The target was a cold-shock protein from a Magnetococcales bacterium.

Target sequence: MTKGIVKWFCANKGYGFIEPIDPEGSADIFIHLTAVERSGYDQLEKGQEVLFTLEDDPRKGRKSIVSVEVV

Starting antibody Fv, numbered sequentially along each chain: VH: EVQLVESGGGLVQPDGSLRLSCAVSGYSFDYNNRMNWIRQAPGKGLEWVASVARTGLTFYNPSVKGRITISRDDSKNTFYLQMNSLRAEDTAVYYCARGLQPSRPRDFAVWGQGTLVTVSS VL: DIQLTQSPSSLSASVGDRVTITCRASQSVTRGSNKFLNWYQQKPGKAPKLLIYAASTLQSGVPSRFSGSGSGTDFTLTISSLQPEDFATYYCQQGYSNLSTFGQGTKVEIK

Structure prediction before any mutation:
């Protein structure tokens, strides 16, 4: 579980980005609306503190968020 | 004002099938709230059955064990509950319901009037 | 699954009485400061009506004689002065999990 802040999220676009808190200065991480819905939310809002879980996405060559919890 | 109207209930024999509809009218459709089906057997409490989210992601009560399929058709502003292999214990009034706040999609603020499903030989 | 147990299952009361109904969850339905416990009123032949969400927030149009409190696993609905229109069945419900559940209900009847 990693801690981050919602940088922005747009339900109409179906995605957003989380800014990780630890380690500081880490690149923003993409989050798809499906992962948000699976986690029990219909959207996220800028500035929310979240705990999230990452998995590698070999098709994209980058990590994806698979679950979130708003603190 | 958002309004929900269920239809498609009726009398059906055991092991039969029925498709319920939930028509949505009124207020804006740019809300991302999921749609939910809740049922109530005669004289009994409320039981959540299924939900479908904006992306089509679905959630089911384990008690319905793949006999029930929820879906949505955004072009018709309508949600469906396909019920198969019906049993006596599926006899209930079926409600569709939804939240009004995206961060709280399971605060069921809006309900339809319900549609009765009776499974009887 | 998160089980909700209401107490009492039924009660008889007079107009003007203070009524208290409790709901106990089998696990916490609180996440941070967010409380995922709601209360509904249902009259015979009618759909349920949301009274209180987030444990203590009154839904628009609900009279102020209704109040809710609690956190974690223990929650309470209070009607400060029962009115004739308040005789109904009351349900708690958790919206914490994608697999939402309801309490078994509490019937409030005229004495």
């Amino acid at each position: 579980m990693t801690k981050g802040i919602v940088k922005w999220f747009c339900a109409n676009k179906g995605y957003g980005f989380i800014e990780p808190i630890d380690p500081e200065g880490s690149a923003d991480i993409f989050i798809h609306l499906t992962a948000v819905e699976r986690s029990g939310y219909d959207q996220l809002e800028k500035g929310q503190e979240v705990l999230f879980t990452l998995e590698d996405d070999p098709r994209k060559g980058r990590k994806s968020i698979v679950s979130v919890e708003v603190v | 004002e958002v309004q929900l109207v269920e239809s498609g209930g009726g009398l059906v024999q055991p092991d039969g099938s029925l498709r319920l509809s939930c028509a949505v009218s009124g207020y804006s459709f740019d809300y991302n709230n999921r749609m939910n089906w809740i049922r109530q057997a005669p004289g009994k409490g409320l039981e959540w059955v299924a939900s479908v989210a904006r992306t089509g992601l679905t959630f089911y009560n384990p008690s319905v064990k793949g006999r029930i399929t929820i879906s949505r058709d955004d072009s018709k502003n309508t949600f469906y509950l396909q019920m198969n292999s019906l049993r006596a214990e599926d006899t209930a009034v079926y409600y569709c319901a939804r939240g009004l706040q995206p961060s709280r999609p399971r605060d069921f603020a809006v309900w339809g009037q319900g549609t009765l499903v009776t499974v009887s030989s | 699954d998160i089980q909700l147990t209401q107490s009492p299952s039924s009660l008889s009361a007079s107009v003007g009485d203070r009524v208290t109904i409790t709901c106990r969850a089998s696990q916490s339905v609180t996440r941070g400061s967010n409380k995922f416990l709601n209360w509904y009123q249902q009259k015979p032949g009618k759909a349920p009506k949301l009274l209180i969400y987030a444990a203590s927030t009154l839904q628009s149009g609900v009279p102020s004689r209704f109040s809710g409190s609690g956190s974690g696993t223990d929650f309470t609905l209070t009607i400060s002065s029962l009115q004739p229109e308040d005789f109904a069945t009351y349900y708690c419900q958790q919206g914490y999990s994608n697999l939402s559940t309801f309490g078994q209900g509490t019937k409030v009847e005229i004495k």

All structures and outcomes reported here were predicted by a structural model and, although plausible, have not been verified by experiment.

## Heavy-chain S103D + light-chain R31T

The first variant, heavy-chain S103D + light-chain R31T, was a far poorer predicted binder than the starting design. Light-chain R31 had formed a hydrogen bond to target Y41 and a salt bridge with target E69, while heavy-chain S103 had only grazed Y41. The variant could not be placed reliably, so its contacts were unknown. Removing a positive charge and adding a negative one probably suited this acidic surface badly, but the two effects were not separated.

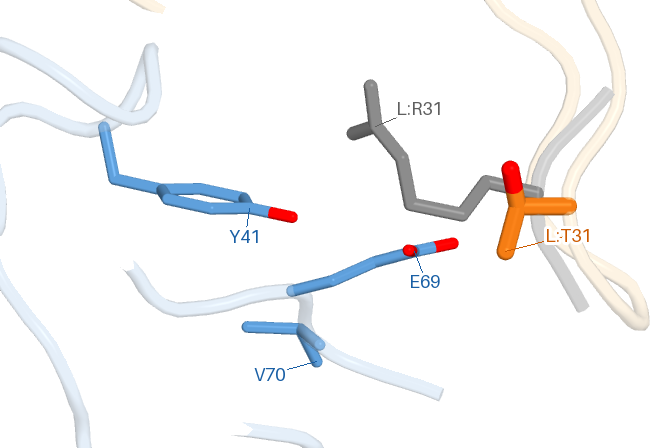
Light-chain R31T laid onto the starting pose, with the old side chain in gray, the new one in orange and target Y41, E69 and V70 in blue. Dashes in these pictures mark polar contacts in a single prediction; some don't hold up in repeat predictions, and the text doesn't count them.

## Heavy-chain N33R + T55S

Heavy-chain N33R + T55S was computed to be favorable and became the parent sequence, the running best on which further mutations were made. Like the asparagine before it, heavy-chain R33 only brushed target D42. Heavy-chain S55 kept the threonine's hydrogen bonds to target E37 and its contact with target L33, but no longer packed against E37. Elsewhere, heavy-chain P105 settled against target G40, and light-chain R31 lost its hydrogen bond to target Y41. Added positive charge near D42 may have helped, although neither mutation was tested alone.

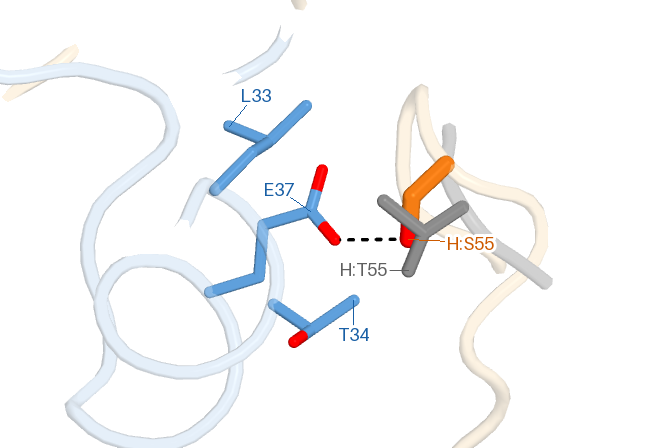
Heavy-chain T55S beside target L33, T34 and E37.

## Light-chain G32L

Light-chain G32L gave a predicted gain and was carried forward. The glycine in CDR-L1 had made no lasting contact with the target, whereas the leucine lay against target L51, E69 and V71. The benefit most likely came from covering a largely nonpolar patch that glycine, with no side chain, could not reach.

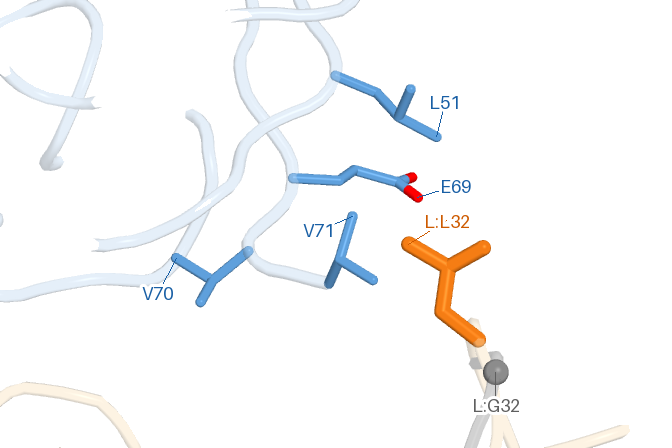
Light-chain G32L with target L51, E69, V70 and V71.

## Heavy-chain M35G

Heavy-chain M35G left predicted binding essentially unchanged, and the parent sequence was retained. Neither methionine nor glycine at this CDR-H1 position engaged the target consistently, in keeping with the neutral result.

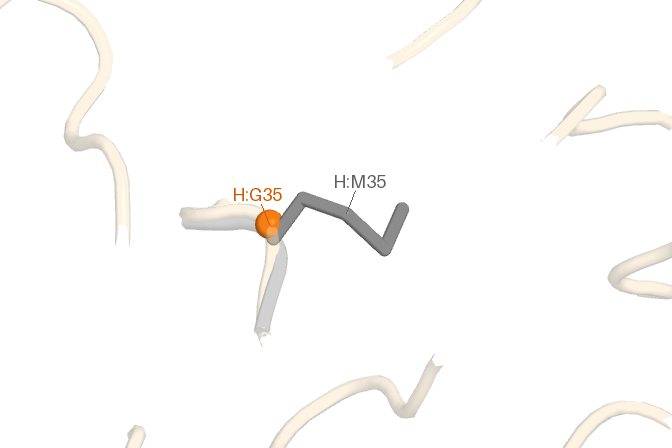
Heavy-chain M35G, with no target residue near enough to be drawn.

## Heavy-chain N32R

A predicted loss followed from heavy-chain N32R, which was not kept. The arginine preserved the asparagine's contact with target A11 and added a hydrogen bond to target Q43, but heavy-chain R34 lost its hydrogen bond to the backbone of target Y41. A third consecutive arginine may have disturbed CDR-H1 by more than the new bond could repay.

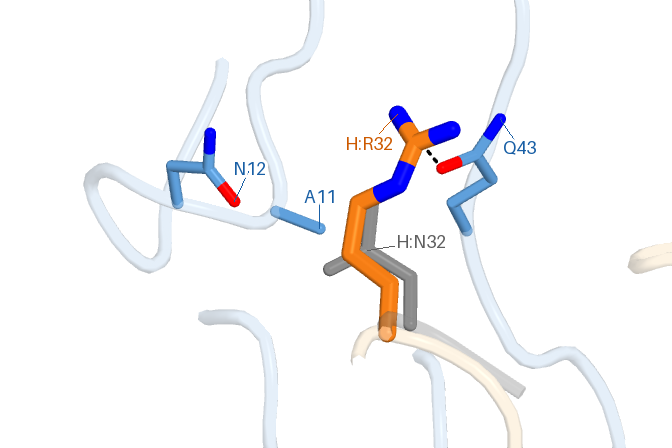
Heavy-chain N32R near target A11, N12 and Q43.

## Heavy-chain A53S + light-chain L32S

The pair heavy-chain A53S + light-chain L32S was computed to be strongly unfavorable and was discarded. Both serines formed hydrogen bonds, heavy-chain S53 to target E37 and light-chain S32 to target E69. However, of the leucine's packing against target L51, E69 and V71, only the V71 contact survived. Heavy-chain R54 and S55 also lost contact with target L33, and heavy-chain R34 lost its bond to the target Y41 backbone. Surface hydrogen bonds compete with water and probably could not replace the lost nonpolar contact, though each mutation's share was unresolved.

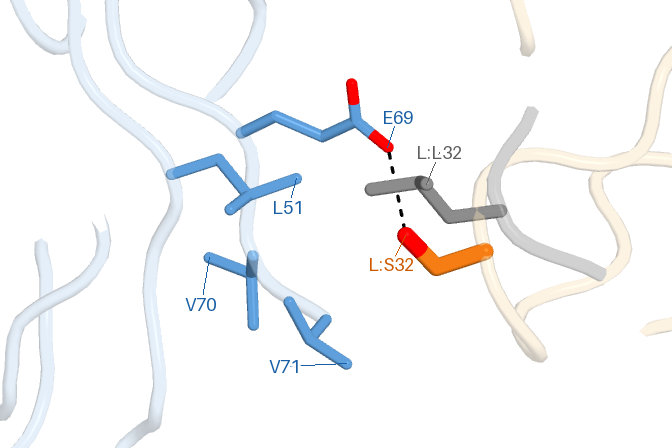
Light-chain L32S with target L51, E69, V70 and V71.

## Heavy-chain R33L + F59R

Heavy-chain R33L + F59R produced a large predicted loss, leaving the parent sequence in place. Heavy-chain R33 had been in marginal contact with target D42, as had heavy-chain F59 with target E37 and R38. No dependable arrangement of the new complex emerged, and such faint prior contacts did not explain the size of the loss.

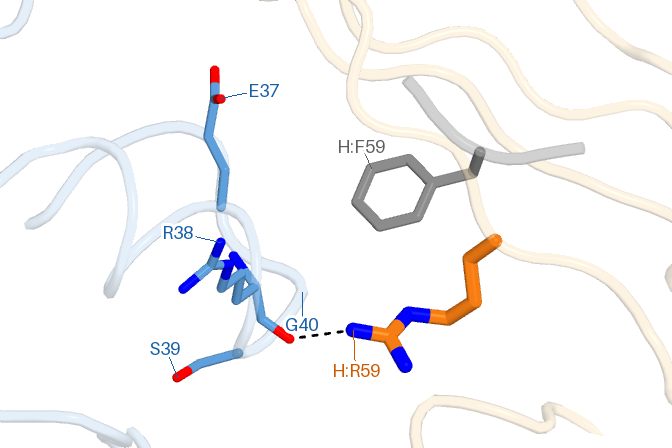
Heavy-chain F59R with target E37, R38, S39 and G40.

## Heavy-chain A53G + R106Q

The variant carrying heavy-chain A53G + R106Q was a better predicted binder and became the parent sequence. Both positions withdrew from the target: heavy-chain G53 only skimmed target E37, against which the alanine had rested, and heavy-chain Q106 gave up the arginine's packing and hydrogen bond with target G40. Light-chain R31 regained its hydrogen bond to target Y41, while heavy-chain R34 lost its bond to that residue's backbone. The contacts offered no clear reason for the gain, although smaller side chains may have let the loops seat more comfortably.

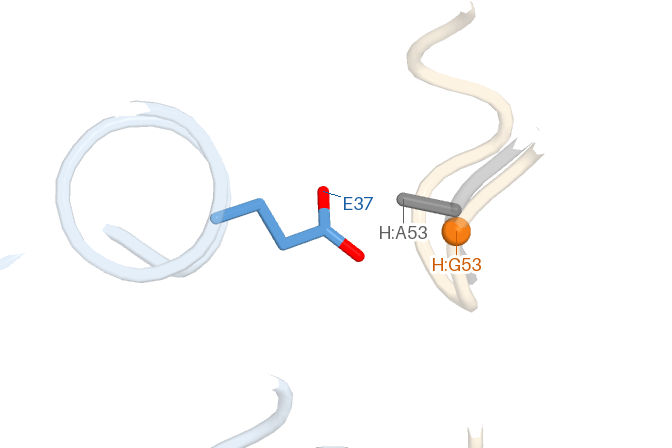
Heavy-chain A53G next to target E37.

## Heavy-chain G53W

Heavy-chain G53W was computed to be highly unfavorable and was rejected. The tryptophan pressed against target E37 and R38, but heavy-chain N32 lost contact with target A11, and heavy-chain R34 lost hydrogen bonds to target E37 and D42. The bulky ring in CDR-H2 probably pushed the target away from CDR-H1.

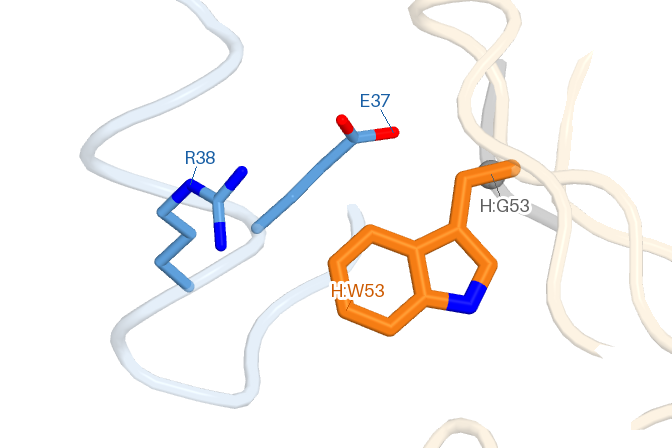
Heavy-chain G53W with target E37 and R38.

## Heavy-chain M35G + Q101S

Heavy-chain M35G + Q101S brought a predicted gain, and both mutations were kept. Heavy-chain position 35 remained out of steady contact, and heavy-chain S101 met target D42 as lightly as the glutamine had. The visible change was at heavy-chain R34, which now lay against D42 and hydrogen-bonded to the backbone of target Y41 instead of target E37. Since M35G alone had been neutral in an earlier parent sequence, Q101S or the combination seemed responsible, perhaps by giving R34 room to shift.

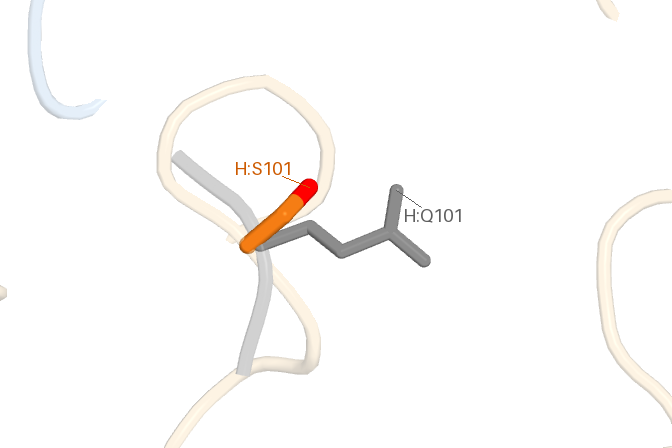
Heavy-chain Q101S, with no target residue close enough to appear.

## Heavy-chain N32S + P102R

Heavy-chain N32S + P102R was computed to be roughly neutral and was not adopted. Heavy-chain R102 kept the proline's backbone hydrogen bond with target D42 and its contact with target Q43, and added a salt bridge to target E45. In exchange, heavy-chain S32 had only a loose contact with target A11, heavy-chain R33 lost the packing and salt bridge it had by then formed with D42, and heavy-chain R34 lost its bond to the target Y41 backbone. These changes appeared to cancel.

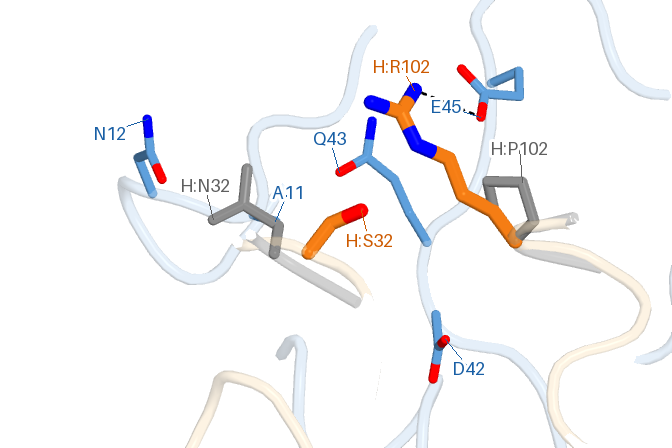
Heavy-chain N32S + P102R with target A11, N12, D42, Q43 and E45.

## Heavy-chain G53Q + S103I

With heavy-chain G53Q + S103I, the design became a poorer predicted binder, and the parent sequence stood. Heavy-chain Q53 hydrogen-bonded to the backbones of target E37 and Y41, and heavy-chain I103 extended the serine's contact with Y41 to target V70. However, heavy-chain R34 switched its bond from the Y41 backbone to that of target G40, and heavy-chain R33 and S55 lost their packing against target D42 and L33, respectively. As with tryptophan, a larger residue at heavy-chain position 53 may have displaced its neighbors, but S103I could also have contributed.

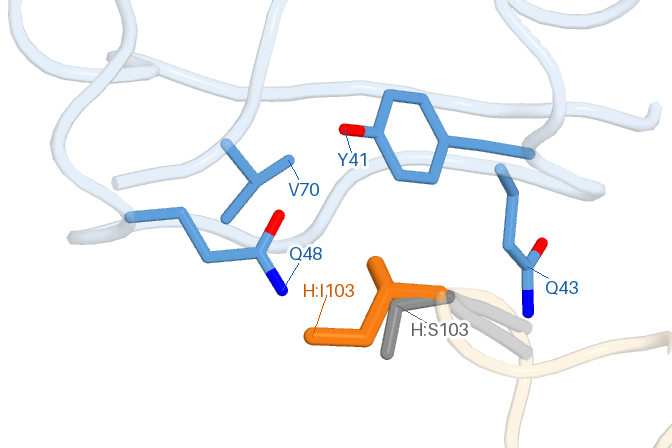
Heavy-chain S103I among target Y41, Q43, Q48 and V70.

## Light-chain R31F + N98F

Light-chain R31F + N98F caused a large predicted loss and was set aside. Light-chain R31 had hydrogen-bonded to target Y41 and rested against target E69, while light-chain N98 had bonded to the backbone of target E37 and R38. The variant's position on the target was too uncertain to interpret. Phenylalanine side chains cannot make these bonds, which offered a plausible explanation.

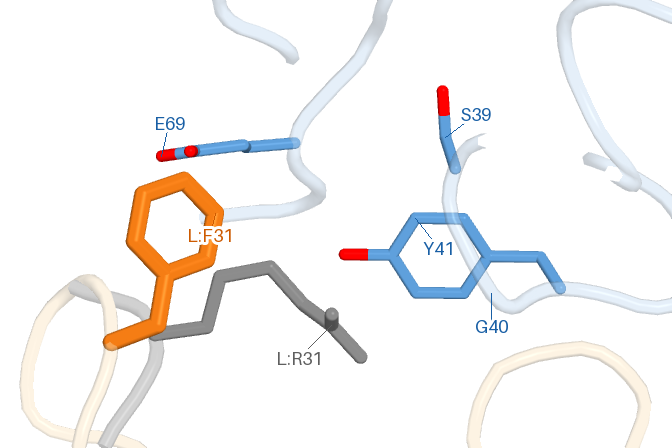
Light-chain R31F laid onto the pose of the parent sequence, with target S39, G40, Y41 and E69.

## Heavy-chain R33G + L57Y

Heavy-chain R33G + L57Y was computed to be unfavorable and was not retained. The glycine removed the salt bridge and packing with target D42, and the tyrosine lay against target R38, whereas the leucine had met target E37. Heavy-chain Y31 gained a hydrogen bond to D42, heavy-chain R54 moved from target L33 to A11, and heavy-chain N32 and R34 lost their contacts with target A11 and Y41, respectively. A neutral hydrogen bond may have been a poor substitute for the charge pair, although L57Y was not examined separately.

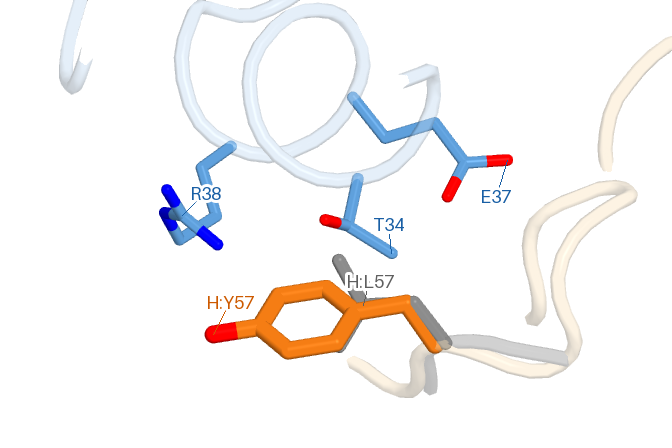
Heavy-chain L57Y with target T34, E37 and R38.

## Heavy-chain D30E

Heavy-chain D30E made no appreciable difference to predicted binding and was not carried forward. The aspartate had just reached target Q43, and the glutamate held no persistent contact. Heavy-chain R33 lost its packing against target D42 but kept the salt bridge. A charge-preserving change at the rim of the interface appeared to be tolerated.

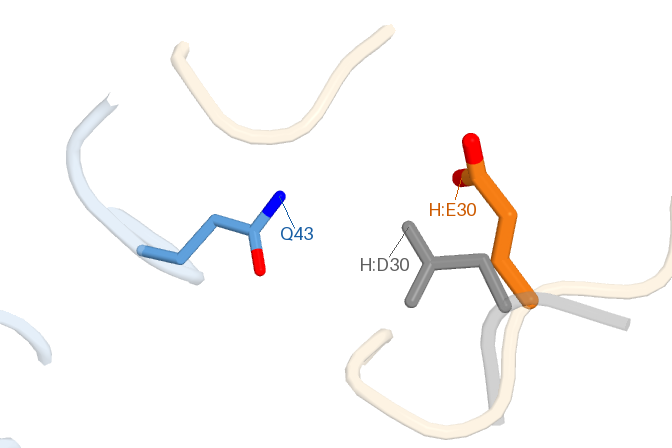
Heavy-chain D30E near target Q43.

## The final design and the target's preferences

The best design was the variant that introduced heavy-chain M35G + Q101S, a far better predicted binder than the starting design, with a confidently modelled interface. In all, it carried heavy-chain N33R + M35G + A53G + T55S + Q101S + R106Q and light-chain G32L.

Final sequence: VH: EVQLVESGGGLVQPDGSLRLSCAVSGYSFDYNRRGNWIRQAPGKGLEWVASVGRSGLTFYNPSVKGRITISRDDSKNTFYLQMNSLRAEDTAVYYCARGLSPSRPQDFAVWGQGTLVTVSS VL: DIQLTQSPSSLSASVGDRVTITCRASQSVTRLSNKFLNWYQQKPGKAPKLLIYAASTLQSGVPSRFSGSGSGTDFTLTISSLQPEDFATYYCQQGYSNLSTFGQGTKVEIK

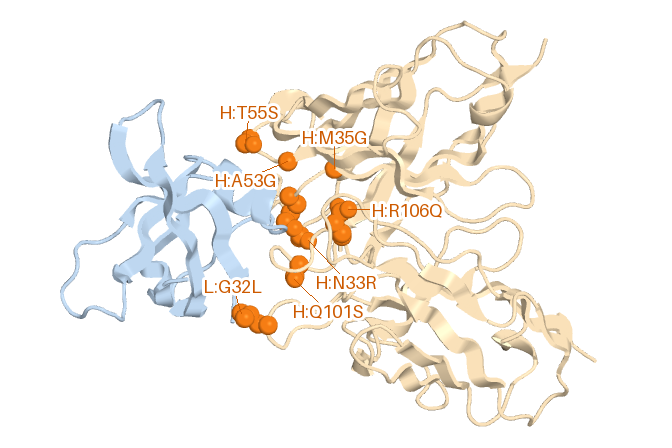
The final complex, with the target in pale blue, the binder in pale orange and side chains that differ from the start as orange spheres.

The predictions favored a binder centered on the target stretch from E37 to Q43. Arginines at heavy-chain positions 33 and 34 paired with target D42, while heavy-chain P102, S103 and P105 lined the same loop; position 102 bonded through its backbone with either proline or arginine. Around target L33 and E37, the preferred arrangement was a small hydroxyl side chain at heavy-chain position 55, supported by heavy-chain R54 and L57, with glycine at position 53. On the light chain, the predictions favored a nonpolar leucine at position 32 over target L51 and V71, together with the hydrogen-bond donors light-chain R31 and N98.

They disfavored bulk at heavy-chain position 53 and arginine at heavy-chain position 32. Variants that replaced heavy-chain R33 or light-chain R31, L32 or N98 also fared worse, though always with a second mutation present. Additional hydrogen bonds or salt bridges did not ensure a predicted gain, particularly when existing contacts with target D42 and L33 were lost in exchange.